User: The target is a bacterial DUF4259 domain-containing protein, possibly just one domain of it, and the binder is an 82-residue minibinder.

Target sequence: MGAWGITVRQSDDGLDLLDTIVAEQLRNVNFTVFNVSEAITLLNQTIQEEIEQYKQKPPSKITDFYISETLMHDFINAALLVAECLYDYYQTGELVVYDYIGENYDPVEYHIKNFIVTGNDLPSLLTELENVQNPEHWKYQGWANEKILQQWLAHIQSVQQTLKEHT

Starting binder: SDEELAERLLDMFHDAKDTLSSLFSDARAIKRGMKRAKEEGNEELYKKLEELLEEVQEAIYDEAEIVAILKQKYDKVMERIQ

Predicted starting complex, target first:
């Protein structure tokens, strides 16, 4: 019940990760800039801290395994999310995000027109974009039917091509 | 049949993993709410959210155990089929 489309932001997991970036990074700079390295680091640190937080004492090998496995899927979702955000910026000149900080939690729309992309950001994202196109990858195998899978692959390949053009 | 049981167990296993993923998302959202409550000095809301977080974290451990049990049952049925 967690997805209604093929993009990462069309899923509960993707929106949760984006909300983390909004709350912990974008508010701090009044939505003036999206720093790709900082977003990746923030999400990876959040996920890694959760993996360590939920390790049981004394250890339960089987419980610890499934907690870690579930959270490790979010490393992939985080990379794909950041790639999608950067894709929007390269395709349209901006990223549109929403923050629910208003008086009645009404969404406030922000248009981010400046991205900081540094040394290893694009290679790192491109590696994950290639990895998910492996038919044995759990993300590749998670689509309901061949039509949806092909729509997702076309999307991933468009993101991949756009990022390659800016390397 | 064992084949039908295996199919049902596999569906339940995937559903339990989806629930586990949703529980992690819930915990993250509660932690963000707690941070905001602390910044605003709203001690009553902070304590309510802290209690909710504990409930969600207990549910995480319970659901992970369910995932493990379902996988174990599925594997046993698959051994009988093979």
């Amino acid at each position: 019940m967690g997805a209604w489309g093929i993009t990462v932001r069309q899923s509960d997991d993707g929106l949760d990760l984006l909300d983390t970036i909004v709350a912990e990074q974008l508010r701090n700079v009044n939505f003036t800039v999206f720093n790709v390295s900082e977003a990746i680091t923030l999400l990876n640190q959040t996920i890694q801290e959760e993996i360590e937080q939920y390790k049981q004492k004394p250890p339960s090998k089987i419980t610890d395994f499934y907690i870690s496995e579930t959270l490790m899927h979010d490393f992939i979702n985080a990379a794909l999310l950041v790639a999608e955000c950067l894709y929007d910026y390269y395709q349209t000149g901006e990223l549109v995000v929403y923050d629910y900080i208003g008086e009645n939690y009404d969404p406030v729309e922000y248009h981010i027109k400046n991205f900081i992309v540094t040394g290893n950001d694009l290679p790192s994202l491109l590696t994950e974009l290639e990895n998910v196109q492996n038919p044995e990858h759990w993300k590749y195998q998670g689509w309901a039917n061949e039509k949806i899978l092909q729509q997702w692959l076309a999307h991933i390949q468009s993101v991949q091509q756009t990022l390659k053009e800016h390397t | 049949s064992d084949e039908e049981l295996a199919e049902r167990l596999l569906d339940m296993f995937h559903d339990a993993k989806d629930t586990l993923s949703s529980l992690f998302s819930d915990a993250r959202a509660i932690k963000r709410g707690m941070k905001r409550a602390k910044e605003e000095g709203n001690e009553e809301l902070y304590k309510k959210l802290e209690e909710l977080l504990e409930e969600v974290q207990e549910a995480i451990y319970d659901e992970a155990e369910i995932v493990a049990i379902l996988k174990q049952k599925y594997d046993k049925v698959m051994e009988r089929i093979q």

What is the site like?

Model: It is mostly helical. The target offers a largely nonpolar patch of Tyr54, Ile62, Tyr66, Ile67, Thr70 and Leu71, beside acidic residues including Asp16, Glu50 and Asp74. The binder meets it with two helices. All structures and outcomes here come from comparing computed models, with nothing measured.

User: Taking the best binder so far as the parent each time, what does K31R do?

Model: Binder Lys31, on helix 1, hydrogen-bonds to target Gln53. The change is predicted to destabilize the complex greatly. Arginine keeps that bond and adds a salt bridge to target Glu50, while binder Arg28 stops packing on Glu50. The arginines may compete, though the contacts hardly explain so large a loss.

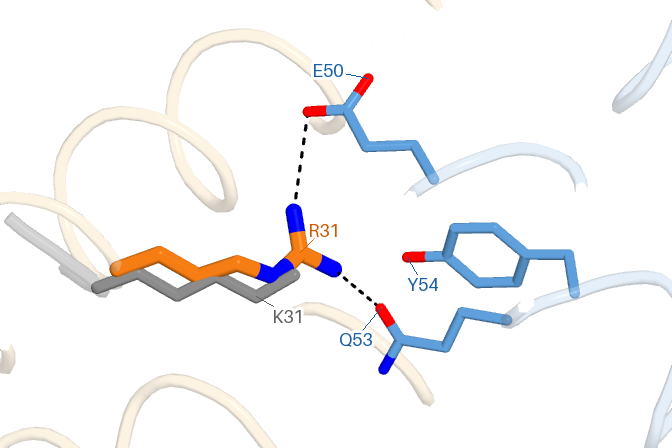
K31R is shown with the old side chain in gray, the new in orange, and target Glu50, Gln53 and Tyr54 in blue. Throughout, dashed lines are the polar contacts of just the one model drawn; a bond that most other predictions lack is treated as absent in the text.

User: What about A68R?

Model: Binder Ala68, on helix 2, rests against target Ile62 and Tyr66. Predicted affinity is far lower, and the mutant has no reliable placement. A long, charged side chain probably suits this nonpolar spot poorly.

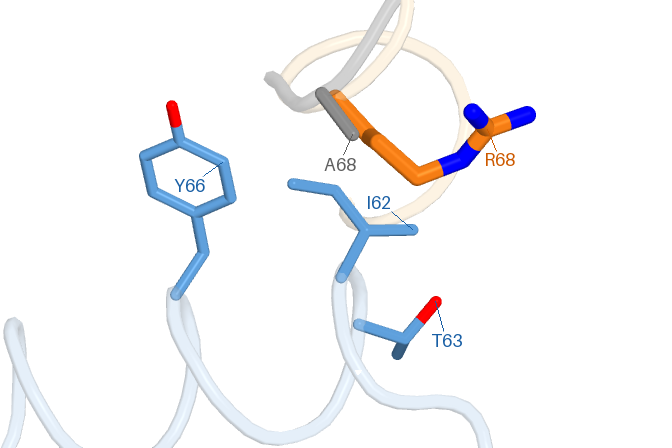
A68R is overlaid on the parent's pose near target Ile62, Thr63 and Tyr66.

User: And R36M?

Model: Binder Arg36, on helix 1, only grazes target Tyr100 and Ile101. Predicted affinity falls sharply, with no dependable binding mode. Such faint contacts don't explain this, although losing a positive charge near an acidic target might matter.

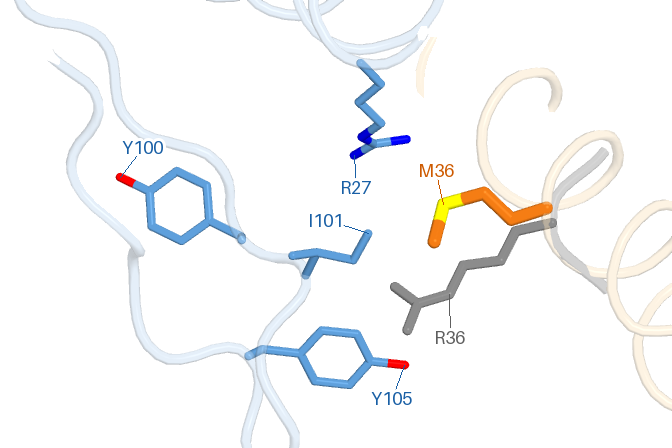
R36M is overlaid on the parent's pose near target Arg27, Tyr100, Ile101 and Tyr105.

User: How does K31Q fare?

Model: It replaces the binder lysine bonded to target Gln53, and is predicted to destabilize the complex severely. The mutant's position is uncertain. Glutamine can hydrogen-bond, but may lack the necessary reach and charge.

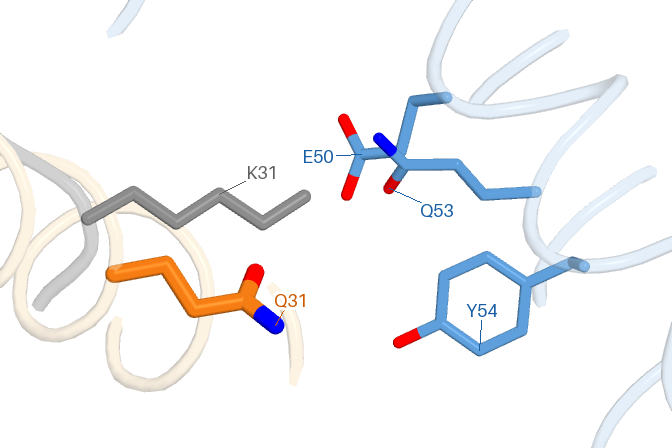
K31Q appears with target Glu50, Gln53 and Tyr54.

User: What about F24A with A68S?

Model: Binder Phe24, on helix 1, packs against target Tyr54, Ile67, Thr70 and Leu71, while binder Ala68 touches target Ile62 and Tyr66. Predicted affinity is lower. The binder shifts, its Ala24 just brushing target Tyr66 and Thr70 and its Ser68 meeting target Phe65. Lost nonpolar packing is a plausible cause, but either change could be responsible.

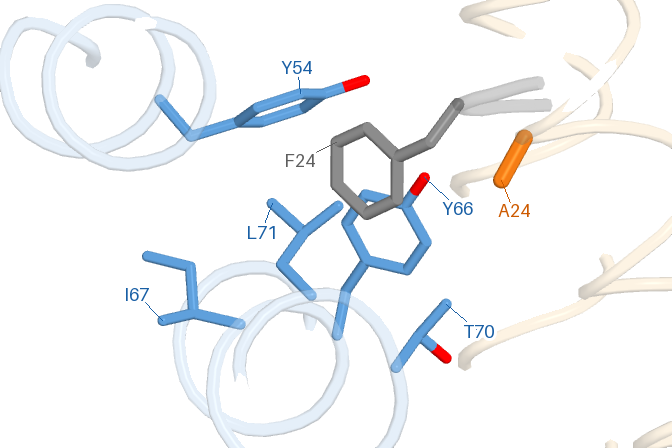
F24A appears with target Tyr54, Tyr66, Ile67, Thr70 and Leu71.

User: What does L20F do?

Model: Binder Leu20, on helix 1, lies against target Thr70. The change is predicted to destabilize the complex substantially. The ring reaches target Tyr66 and Ile67 as well as Thr70, but binder Phe13 loses its contact with Tyr66. The extra bulk may disturb neighboring packing.

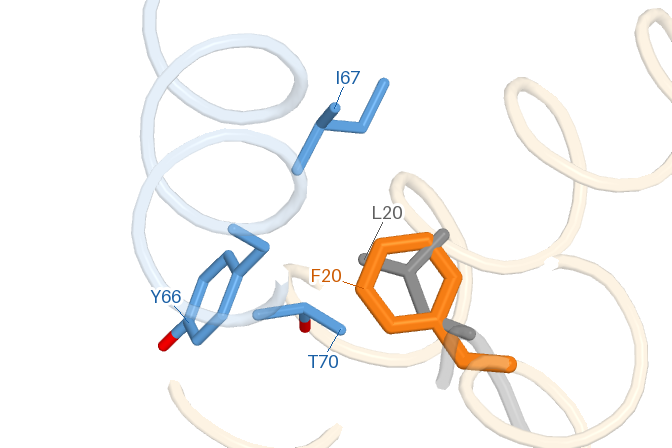
L20F appears with target Tyr66, Ile67 and Thr70.

User: And S21I with R28M?

Model: On helix 1, binder Ser21 hydrogen-bonds to target Asp13, and binder Arg28 forms salt bridges with target Asp16, Glu50 and Asp74. This mutant's predicted affinity is much lower, and no credible pose emerges. Both replacements are nonpolar and probably leave those acids without partners, though their effects can't be separated.

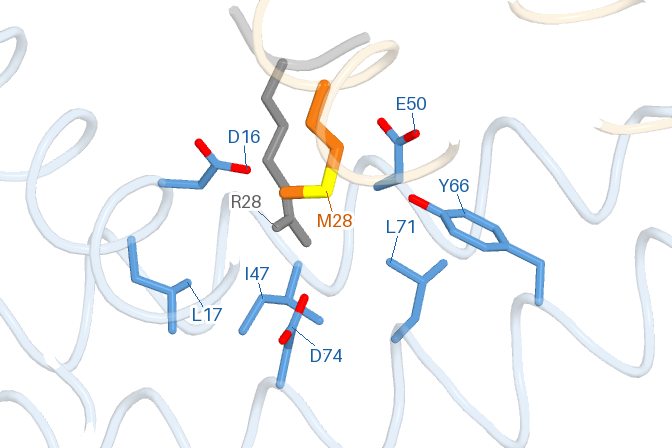
R28M appears with target residues including Asp16, Glu50 and Asp74.

User: How about Q57D with Y61E?

Model: On helix 2, binder Gln57 packs against and hydrogen-bonds to target Tyr54, while binder Tyr61 contacts target Tyr54, Gln56 and Ile67. The pair is predicted to destabilize the complex greatly, leaving its geometry uncertain. Losing the ring or shortening residue 57 could each weaken the packing around Tyr54.

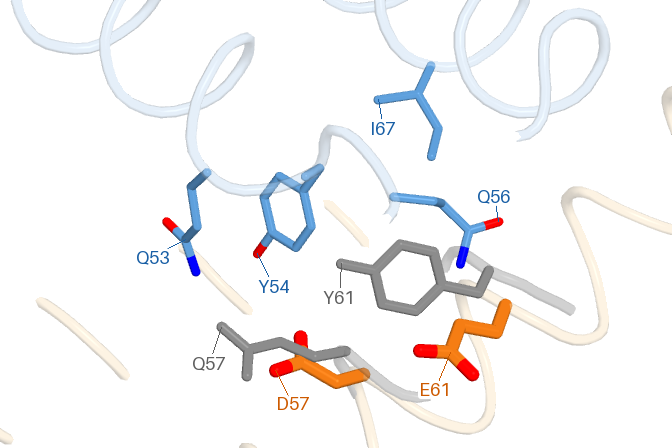
Y61E and Q57D are overlaid on the parent's pose near target Gln53, Tyr54, Gln56 and Ile67.

User: What about F24V with Q57E?

Model: Binder Phe24 spans target Tyr54, Ile67, Thr70 and Leu71, and binder Gln57 bonds to Tyr54. Predicted affinity is higher, so this mutant becomes the parent. Val24 packs only on target Leu71, while Glu57 hydrogen-bonds to target Gln53 and still lies against Tyr54. Binder Leu20 trades target Thr70 for Tyr66 and Ile67. The new bond or the repacking may help, but neither change can be credited alone.

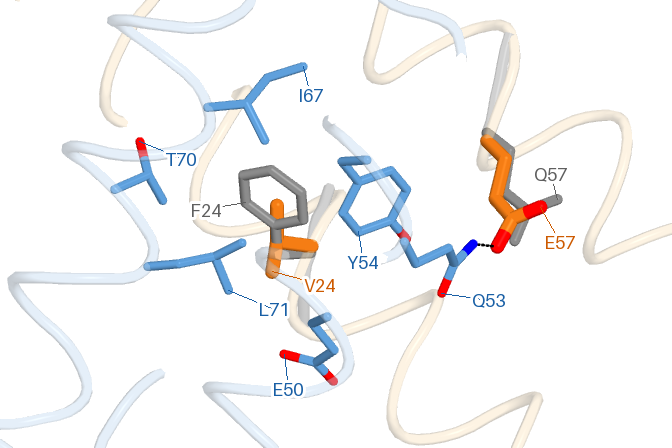
F24V and Q57E appear with target Glu50, Gln53, Tyr54, Ile67, Thr70 and Leu71.

User: What happens with R32N and A64N?

Model: Binder Arg32, on helix 1, forms a salt bridge with target Asp16, packs against Asp19 and hydrogen-bonds to Thr20. Binder Ala64, on helix 2, nestles against target Thr63 and Ile67. Predicted affinity drops steeply, and the mutant can't be placed reliably. The lost charge, a larger polar group at 64, or both may be responsible.

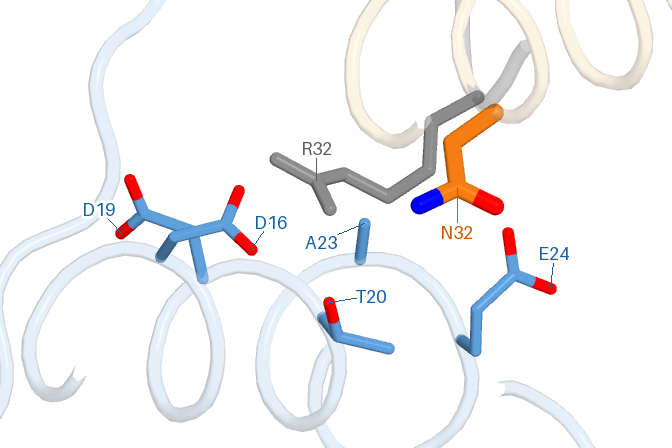
R32N is overlaid on the parent's pose near target Asp16, Asp19, Thr20, Ala23 and Glu24.

User: And Q72M?

Model: Binder Gln72, on helix 2, has no consistent contact with the target. Predicted affinity is essentially unchanged, and the parent stays. Methionine makes no lasting contact either, so the position probably lies outside the interface.

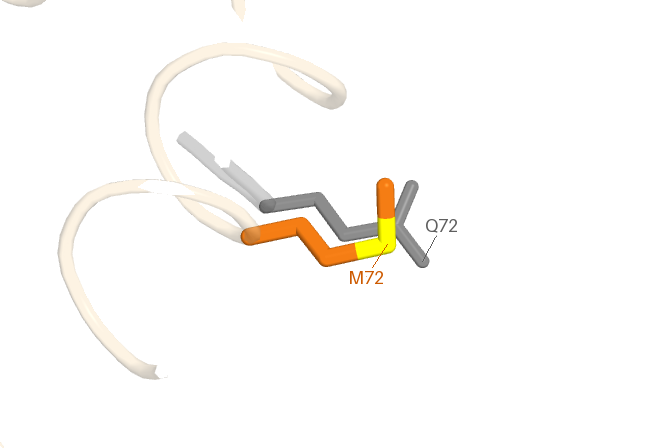
Q72M is shown with no target residue close enough to draw.

User: What does K31E do?

Model: Binder Lys31 still hydrogen-bonds to target Gln53 in this parent. The change is predicted to destabilize the complex severely, and no trustworthy pose results. Glutamate may be repelled by nearby target Glu50.

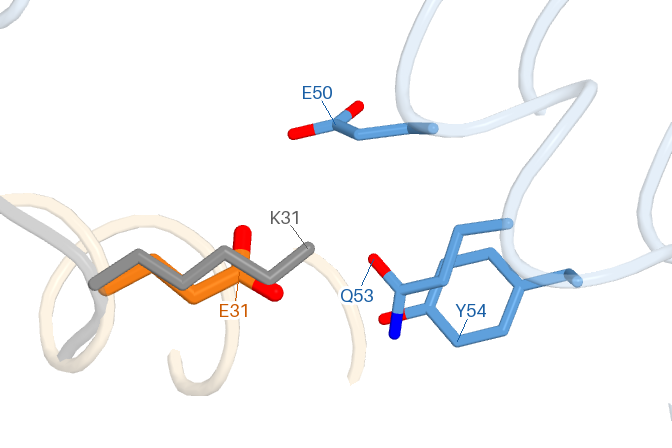
K31E is overlaid on the parent's pose near target Glu50, Gln53 and Tyr54.

User: How about V24L?

Model: Binder Val24 packs only against target Leu71. The change is predicted to stabilize the complex, and this mutant becomes the parent. Leucine reaches target Tyr54 and Thr70 too, and binder Lys31 gains a hydrogen bond to Tyr54. Leucine likely fills the space better, outweighing a lost salt bridge between binder Lys17 and target Glu69.

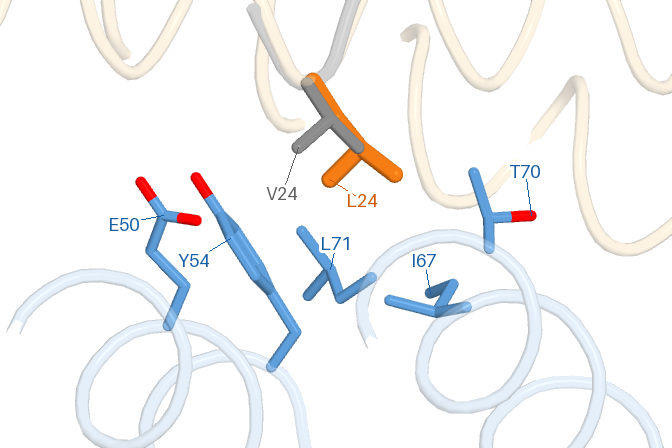
V24L appears with target Glu50, Tyr54, Ile67, Thr70 and Leu71.

User: And K31E in this parent?

Model: Binder Lys31 now bonds to both target Gln53 and Tyr54. Predicted affinity is far lower, again without a reliable placement. The lost bonds and repulsion from target Glu50 are plausible causes.

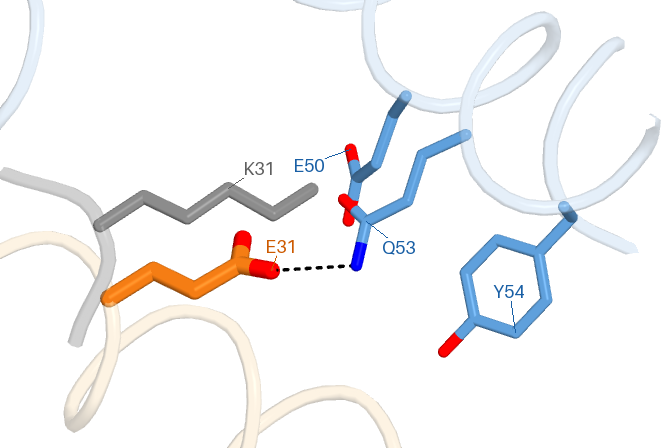
K31E appears with target Glu50, Gln53 and Tyr54.

User: What about R32Q with A68E?

Model: Binder Arg32 engages target Asp16, Asp19 and Thr20, and binder Ala68 sits against target Ile62 and Tyr66. Together the changes are predicted to destabilize the complex greatly. Gln32 hydrogen-bonds to Thr20 and the Asp16 backbone, but both its salt bridge and binder Arg28's bridge to Asp16 are gone. Glu68 keeps alanine's contacts while putting charge against a nonpolar surface. Either change could account for the loss.

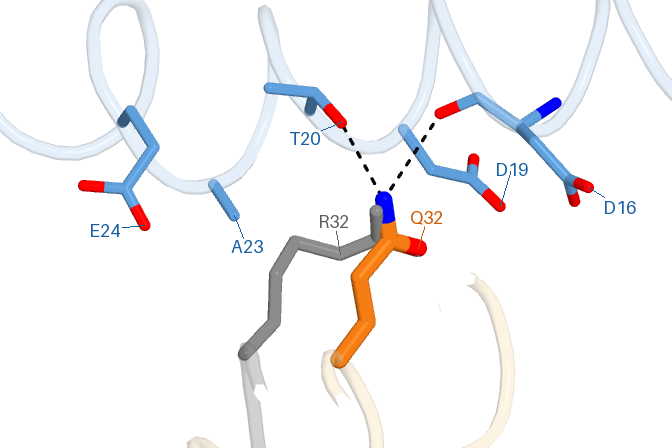
R32Q appears with target Asp16, Asp19, Thr20, Ala23 and Glu24.

User: Which design is best overall?

Model: It is the V24L mutant, which differs from the start by F24L and Q57E. Its predicted affinity is far higher than the starting binder's, and its interface is modelled with confidence.

Final binder: SDEELAERLLDMFHDAKDTLSSLLSDARAIKRGMKRAKEEGNEELYKKLEELLEEVEEAIYDEAEIVAILKQKYDKVMERIQ

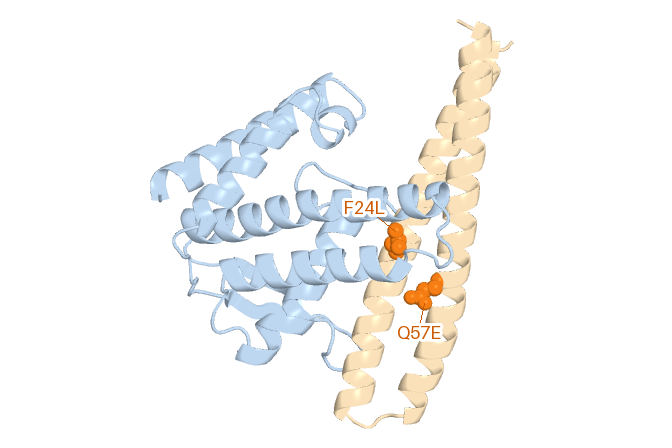
The whole final complex is shown with the target pale blue, the binder pale orange and the changed side chains as orange spheres.

User: So what does this target want from a binder?

Model: The predictions favor well-fitted nonpolar side chains over the patch. At binder position 24, leucine does better than valine, reaching target Tyr54, Thr70 and Leu71. At 20, leucine does better than phenylalanine. Binder Phe13, Ile60, Tyr61 and Val67 extend the packing, with small alanines at 64 and 68.

Facing the target's acids, the predictions favor keeping binder Arg28 and Arg32, alongside Ser21, although these are only changed in pairs. Around target Gln53 and Tyr54, they favor binder Lys31, which beats even arginine, and are compatible with glutamate at 57. Binder Arg36 is worth keeping despite its sparse contacts, while position 72 tolerates methionine.

They argue against removing positive charge opposite the acids, replacing the lysine at 31, adding bulk at 20 or putting a large charged side chain at 68.